# A minibinder against an Aeromonas antibiotic biosynthesis monooxygenase

The target is an antibiotic biosynthesis monooxygenase from Aeromonas, possibly one domain of it: MSTVIVIARLVAQPGQGESLHRALQPLMEATRAEPGCLAYDLHQERDNPDAWMLFERWESDAALAAHNQAPHLAHFATTFGATLVERDVRYYHPLSR

The starting design is a 72-residue minibinder: SEEEKLAELQLEKAREKLRKVAENGDEEIANAKYNRVKEMVKAGASDQEVGKFLALALFFYKEKREARKAAQ

Backbone model:
Amino acid sequence: MSTVIVIARLVAQPGQGESLHRALQPLMEATRAEPGCLAYDLHQERDNPDAWMLFERWESDAALAAHNQAPHLAHFATTFGATLVERDVRYYHPLSR
Amino acid sequence: SEEEKLAELQLEKAREKLRKVAENGDEEIANAKYNRVKEMVKAGASDQEVGKFLALALFFYKEKREARKAAQ
């Protein structure tokens, strides 16, 4: 089993949390349709409405690499994503099944 | 209930559209897309929303298959 877990914390500029939420919708829609995307789930931080977290599961490193080349990710990264105050992406191996 | 029957119909339609993916040996992909449809249906997604998702997923899948064939 070579699935990859990704946790991405994204922080918008103060007051821009709902704008980030909206900008993420087309990215999430397209990403969830990618062949190797097993999960792509958005969460809002409880005490910071501008902070968001994506929980991702990818079938393989190759699937994640394909996602990193996808036009829908590039579009987000060069538009709204370029305005983020914080972007922290971490990669994990699943240990329980 | 009527809602449960409608949900079952939506899921059967998704399984039919994903049948070719599974038949091609890409069962993990088919299962992942089916599971996403289950989440959408549970959240109250319309037939149009589910159909749009499946069309996009099948489009991306076709691109992946064409790339694999070109690499052979």

The site on the target includes a helix carrying Glu29, Ala30, Arg32 and Ala33, the loop from Glu34 to Cys37, and the strand residues Leu38 and Asp41, with Glu59 and His72 nearby. The binder faces it with helices 2 and 3.

The structures here are computed, and every statement about binding is a prediction drawn from a modelled interface, not a measurement. Each variant makes one change to the parent, the best design up to that point.

## Where the helices meet the target

What happens with p.Ala32Lys, in binder helix 2? Predicted affinity is far lower, and the parent stays. The binder's Ala32 rests against target Leu38, whereas the lysine variant cannot be placed on the target with confidence. A long, charged side chain probably fits poorly where a methyl group meets a hydrophobic neighbour.

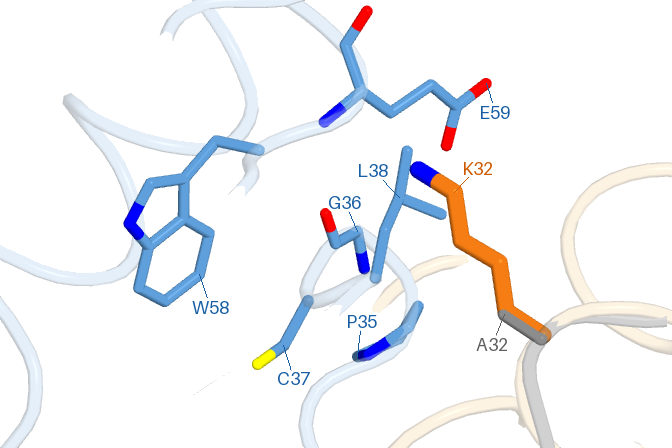
The p.Ala32Lys variant is laid onto the parent's pose near target Pro35, Cys37, Leu38 and Glu59, with the old side chain gray, the new one orange and target residues blue. Throughout, dashed lines are the polar contacts of just the one model drawn; the text follows the consensus of the predictions, so the two can differ.

How does p.Lys33Trp, one residue along, compare? It is predicted to weaken binding greatly and is dropped. The binder's Lys33 hydrogen-bonds to the backbone of target Arg32, Glu34 and Cys37 and lies against Pro35. With tryptophan, no reliable binding arrangement emerges. Lysine's ammonium group can donate to several carbonyl oxygens at once, which a bulky indole is unlikely to reproduce.

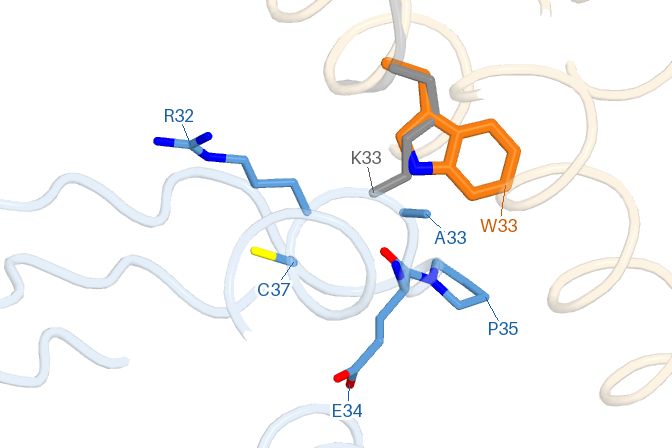
The p.Lys33Trp variant is overlaid on the parent's pose, beside target Arg32 to Pro35 and Cys37.

In binder helix 3, what does p.Leu56Ile do? The modelled interface deteriorates sharply, so leucine remains. Leu56 covers target Ala30 and Ala33, while the isoleucine variant's position on the target is uncertain. The two side chains are equal in size, which suggests that shape matters: isoleucine branches closer to the backbone and may not reach the alanines in the same way.

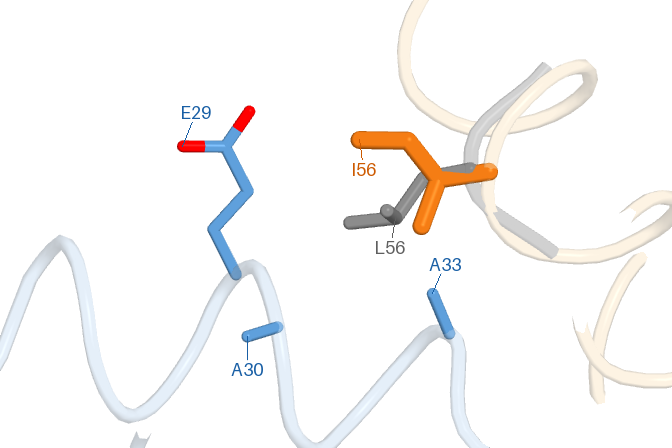
Binder p.Leu56Ile is shown with target Glu29, Ala30 and Ala33.

Back in helix 2, what follows from p.Arg36Gln? This variant is predicted to bind much worse and is set aside. The binder's Arg36 lies against target Arg32, bringing like charges together. Glutamine removes that apparent repulsion, yet leaves no dependable model of the complex. Arginines can stack through their flat guanidinium groups, so the packing may be worth more than the repulsion costs.

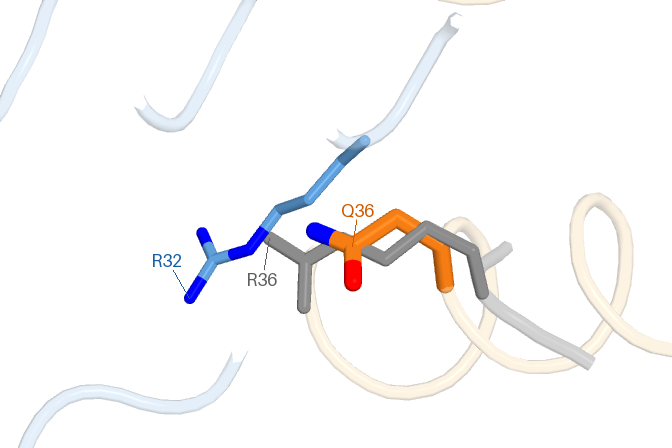
Binder p.Arg36Gln is shown next to target Arg32.

## Along helix 3

What is the effect of p.Phe59Lys? It is predicted to strengthen binding, and this variant becomes the parent. Neither phenylalanine nor lysine at binder position 59 touches the target consistently. Elsewhere, binder Leu56 and Phe60 lose their packing against target Ala30. These contacts do not explain the gain, though an indirect effect on how the helix sits is possible.

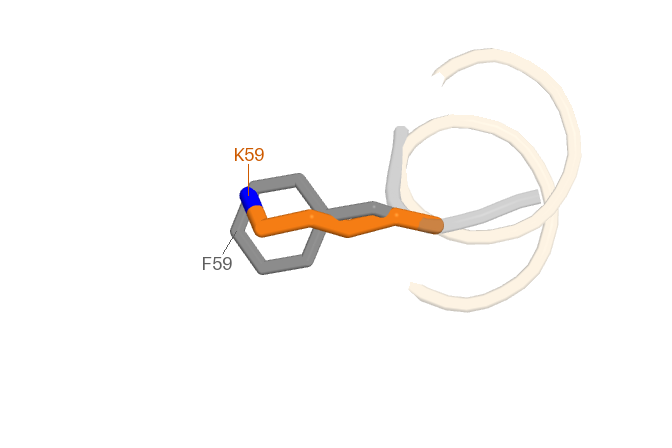
Binder p.Phe59Lys is shown with no target residue near enough to draw.

And p.Val50Ile, earlier in the same helix? Predicted affinity is essentially unchanged, so the parent keeps valine. Binder position 50 has no lasting contact with the target in either form, and the extra carbon apparently has little bearing on the interface.

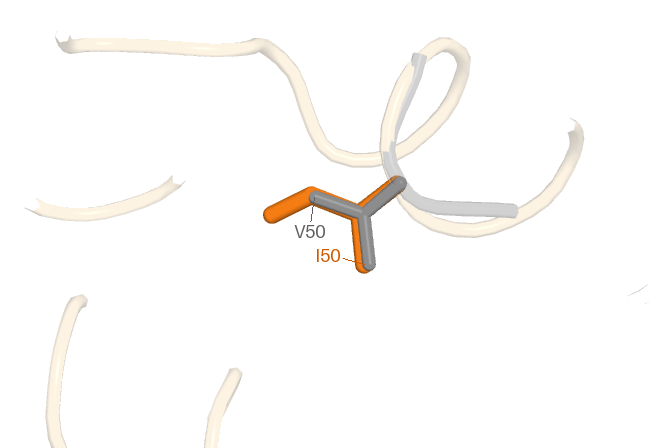
Binder p.Val50Ile is shown, with the target too distant to appear.

## Helix 2, opposite target Arg32 and Leu38

How does p.Arg36His fare? The modelled interface deteriorates severely, and the change is discarded. The parent's contact between binder Arg36 and target Arg32 gives way to a complex that cannot be modelled with confidence. Histidine offers a flat group, but on a much shorter side chain, and it may lack the reach to lie against the target arginine.

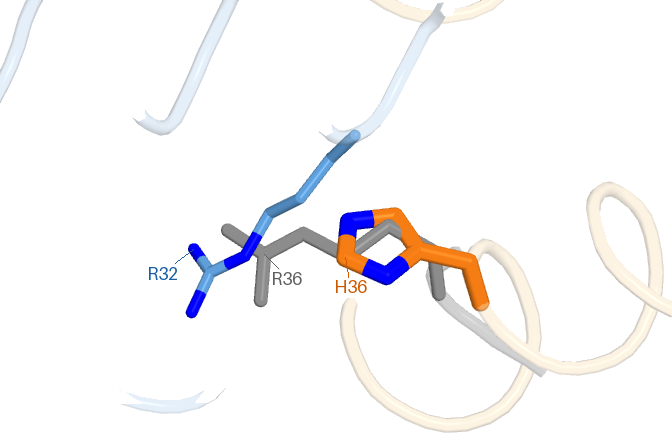
Binder p.Arg36His is drawn alongside target Arg32.

What does p.Ala32Leu bring? Predicted affinity is lower, and alanine stays. Leucine still packs against target Leu38, but other contacts shift. Binder Glu28 leaves target Leu38 and Glu59, binder Phe60 loses target Pro35, and binder Lys52 comes to rest on target Glu29. The added bulk seems to nudge the binder out of position. Together with the lysine variant, this suggests that position 32 has little room to spare.

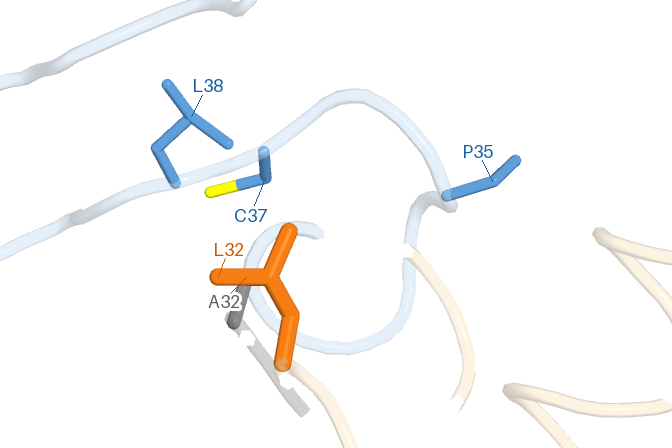
Binder p.Ala32Leu is shown with target Pro35, Cys37 and Leu38.

Where does p.Arg36Lys leave the design? It is predicted to bind far worse, so the parent is retained. Lysine keeps the positive charge that faces target Arg32, but the variant has no well-defined placement. With glutamine, histidine and lysine all faring badly, the likeliest reading is that this contact depends on arginine's combination of length and a flat tip.

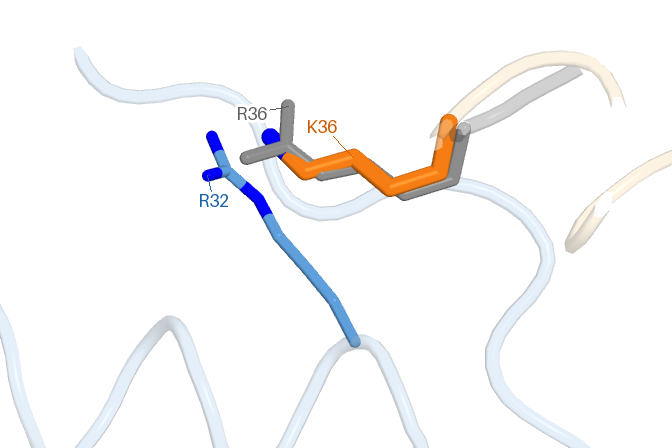
Binder p.Arg36Lys is seen opposite target Arg32.

## Helix 3, across the target's helix and loop

What results from p.Lys64Arg? The modelled interface improves, and the change is carried forward alongside p.Phe59Lys. In the parent, binder Lys64 packs against target Pro35 and forms a salt bridge with target Glu59. Arginine does both as well, so no new partner accounts for the gain. Its broader guanidinium group may pair with the carboxylate more favorably or cover the proline better.

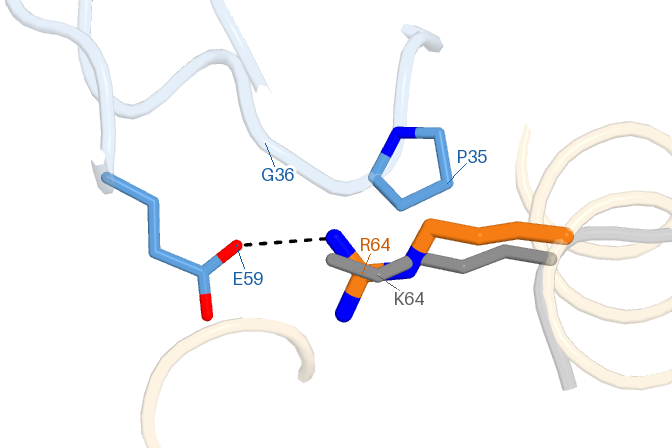
Binder p.Lys64Arg is shown with target Pro35, Gly36 and Glu59.

How does the design respond to p.Leu56Phe? Predicted affinity falls steeply, and the change is not kept. Leucine sits against target Ala33, whereas phenylalanine only grazes it. Binder Phe60 also loses target His72, and a new salt bridge between binder Glu28 and target Arg57 evidently does not compensate. The rigid ring probably cannot settle where leucine does and disturbs the surrounding packing.

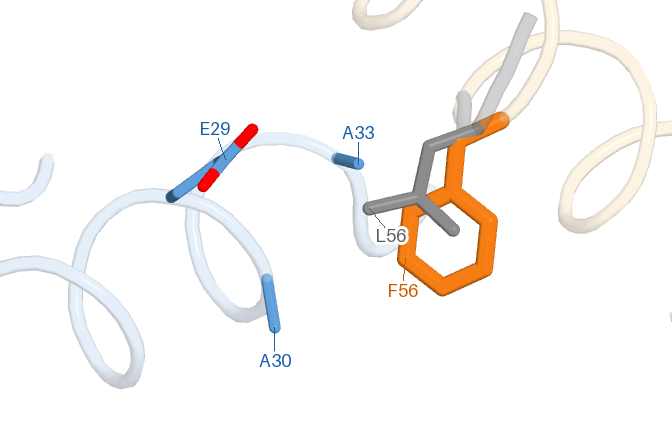
Binder p.Leu56Phe appears beside target Glu29, Ala30 and Ala33.

What about p.Phe53Met, a turn away? It is predicted to weaken binding substantially, and the parent stands. Binder Phe53 lies over target Arg32 and Ala33, and with methionine the binder's location becomes doubtful. An aromatic ring offers a broad, firm face to an arginine and an alanine, which a flexible chain may be unable to supply despite being hydrophobic.

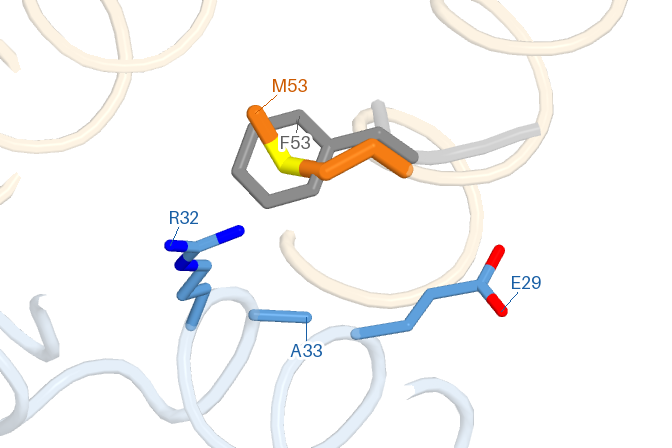
Binder p.Phe53Met is shown with target Glu29, Arg32 and Ala33.

What does p.Arg64Ala do? This variant is predicted to bind worse, so arginine is kept. Alanine cannot form the salt bridge to target Glu59 and makes only marginal contact with target Pro35. Charge and packing go together here, so the cost cannot be assigned to either alone.

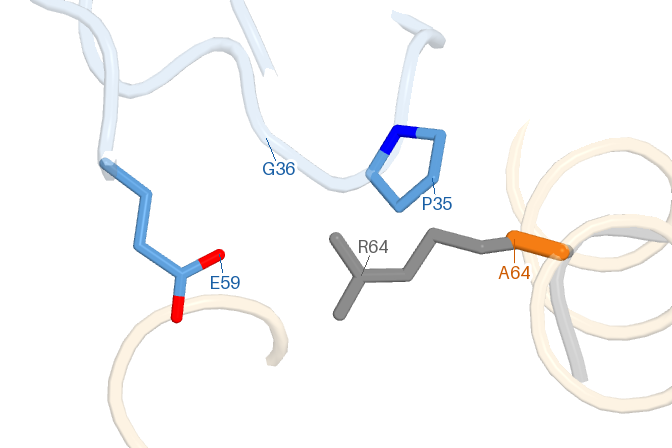
Binder p.Arg64Ala is drawn near target Pro35, Gly36 and Glu59.

## Around target Ala33 and Pro35

How does p.Lys33Leu, in helix 2, turn out? Predicted affinity is much lower, and lysine stays. No trustworthy arrangement of the complex is found. Leucine could in principle pack on target Pro35, but its side chain cannot hydrogen-bond to the backbone of target Arg32, Glu34 and Cys37. Covering those polar groups without a partner is probably costly.

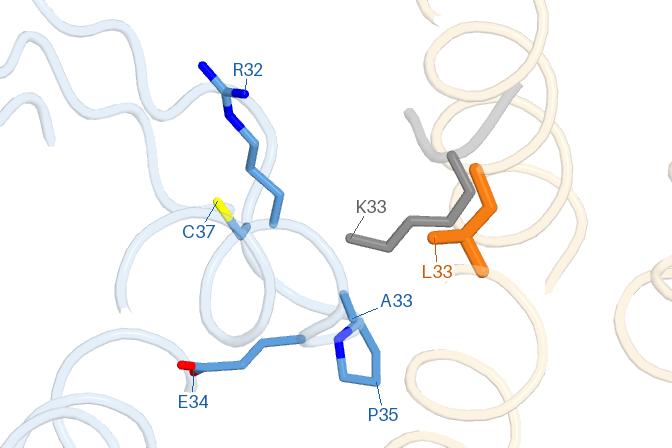
Binder p.Lys33Leu is shown with target Arg32 to Pro35 and Cys37.

In helix 3, what comes of p.Leu56His? The variant is predicted to bind far worse and is passed over. Histidine actually touches target Ala30 as well as the Ala33 that leucine contacts. Binder Glu28 also trades the like charge of target Glu59 for a salt bridge with target Arg57, and binder Ile29 reaches target Glu59. These apparent gains do not explain the result. A polar ring may simply suit two methyl groups poorly, and all the replacements tried here point to a need for leucine's particular shape and nonpolar character.

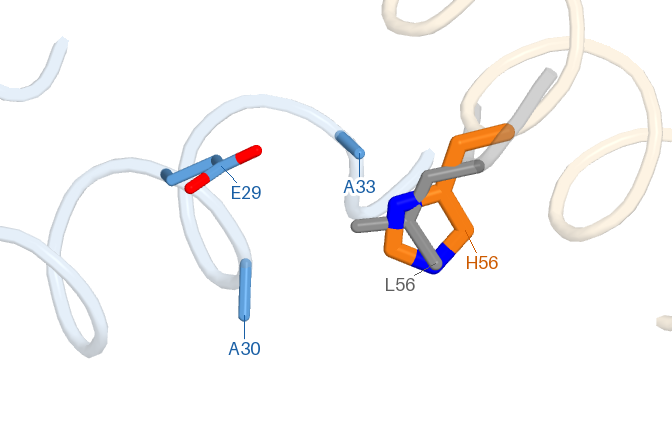
Binder p.Leu56His is shown facing target Glu29, Ala30 and Ala33.

What is the outcome of p.Arg64Thr? It is predicted to weaken binding, leaving the parent in place. Like alanine, threonine loses the salt bridge to target Glu59 and only brushes target Pro35. A short polar side chain seems unable to stand in for a long, positive one.

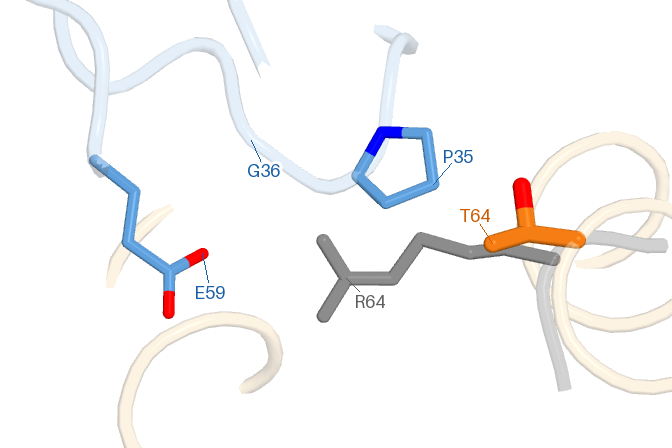
Binder p.Arg64Thr appears with target Pro35, Gly36 and Glu59.

And what of p.Lys33Met? The modelled interface deteriorates badly, and the change is rejected. Methionine is unbranched and flexible like lysine, yet the variant has no credible placement on the target. It lacks the ammonium group that engages the backbone of target Arg32, Glu34 and Cys37. Alongside tryptophan and leucine, this suggests that the charged, hydrogen-bonding tip is what position 33 needs.

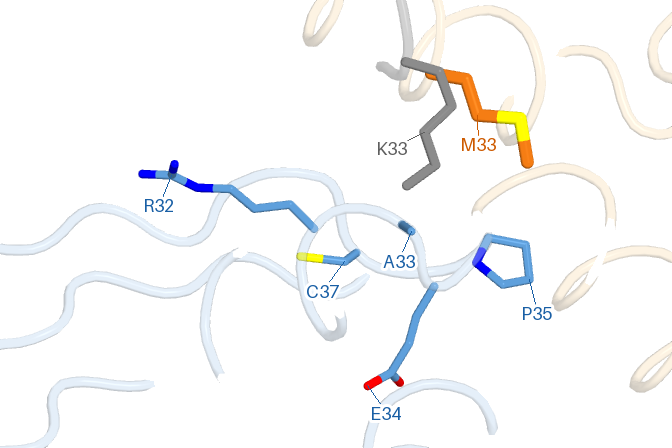
Binder p.Lys33Met is drawn beside target Arg32 to Pro35 and Cys37.

## The complex as a whole

The best design overall carries p.Phe59Lys + p.Lys64Arg: SEEEKLAELQLEKAREKLRKVAENGDEEIANAKYNRVKEMVKAGASDQEVGKFLALALKFYKERREARKAAQ

It is predicted to bind far better than the starting design, and its interface is modelled with confidence.

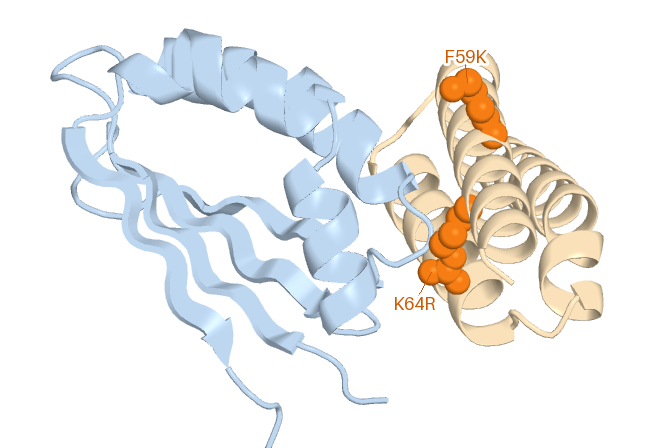
The whole final complex has the target in pale blue and the binder in pale orange, with side chains that differ from the start as orange spheres.

## What this target wants from a binder

In binder helix 2, the predictions favor a small alanine at 32 against target Leu38, a lysine at 33 to hydrogen-bond with the target backbone around the Pro35 loop, and an arginine at 36 against target Arg32, despite the shared charge.

In binder helix 3, they favor an aromatic ring at 53 over target Arg32 and Ala33, leucine at 56 on target Ala33, and a long, positive side chain at 64, preferably arginine, to reach target Pro35 and Glu59. Lysine is preferred to phenylalanine at 59, for reasons the contacts leave open. Binder Phe60 spans target Ala30, Ala33, Glu34, Pro35 and His72, and binder Lys52 pairs with target Glu29, but neither is varied, so their importance is untested.

The predictions argue against bulk at binder position 32, hydrophobic replacements at 33, short side chains at 64, and even similar-looking substitutes at 36, 53 and 56.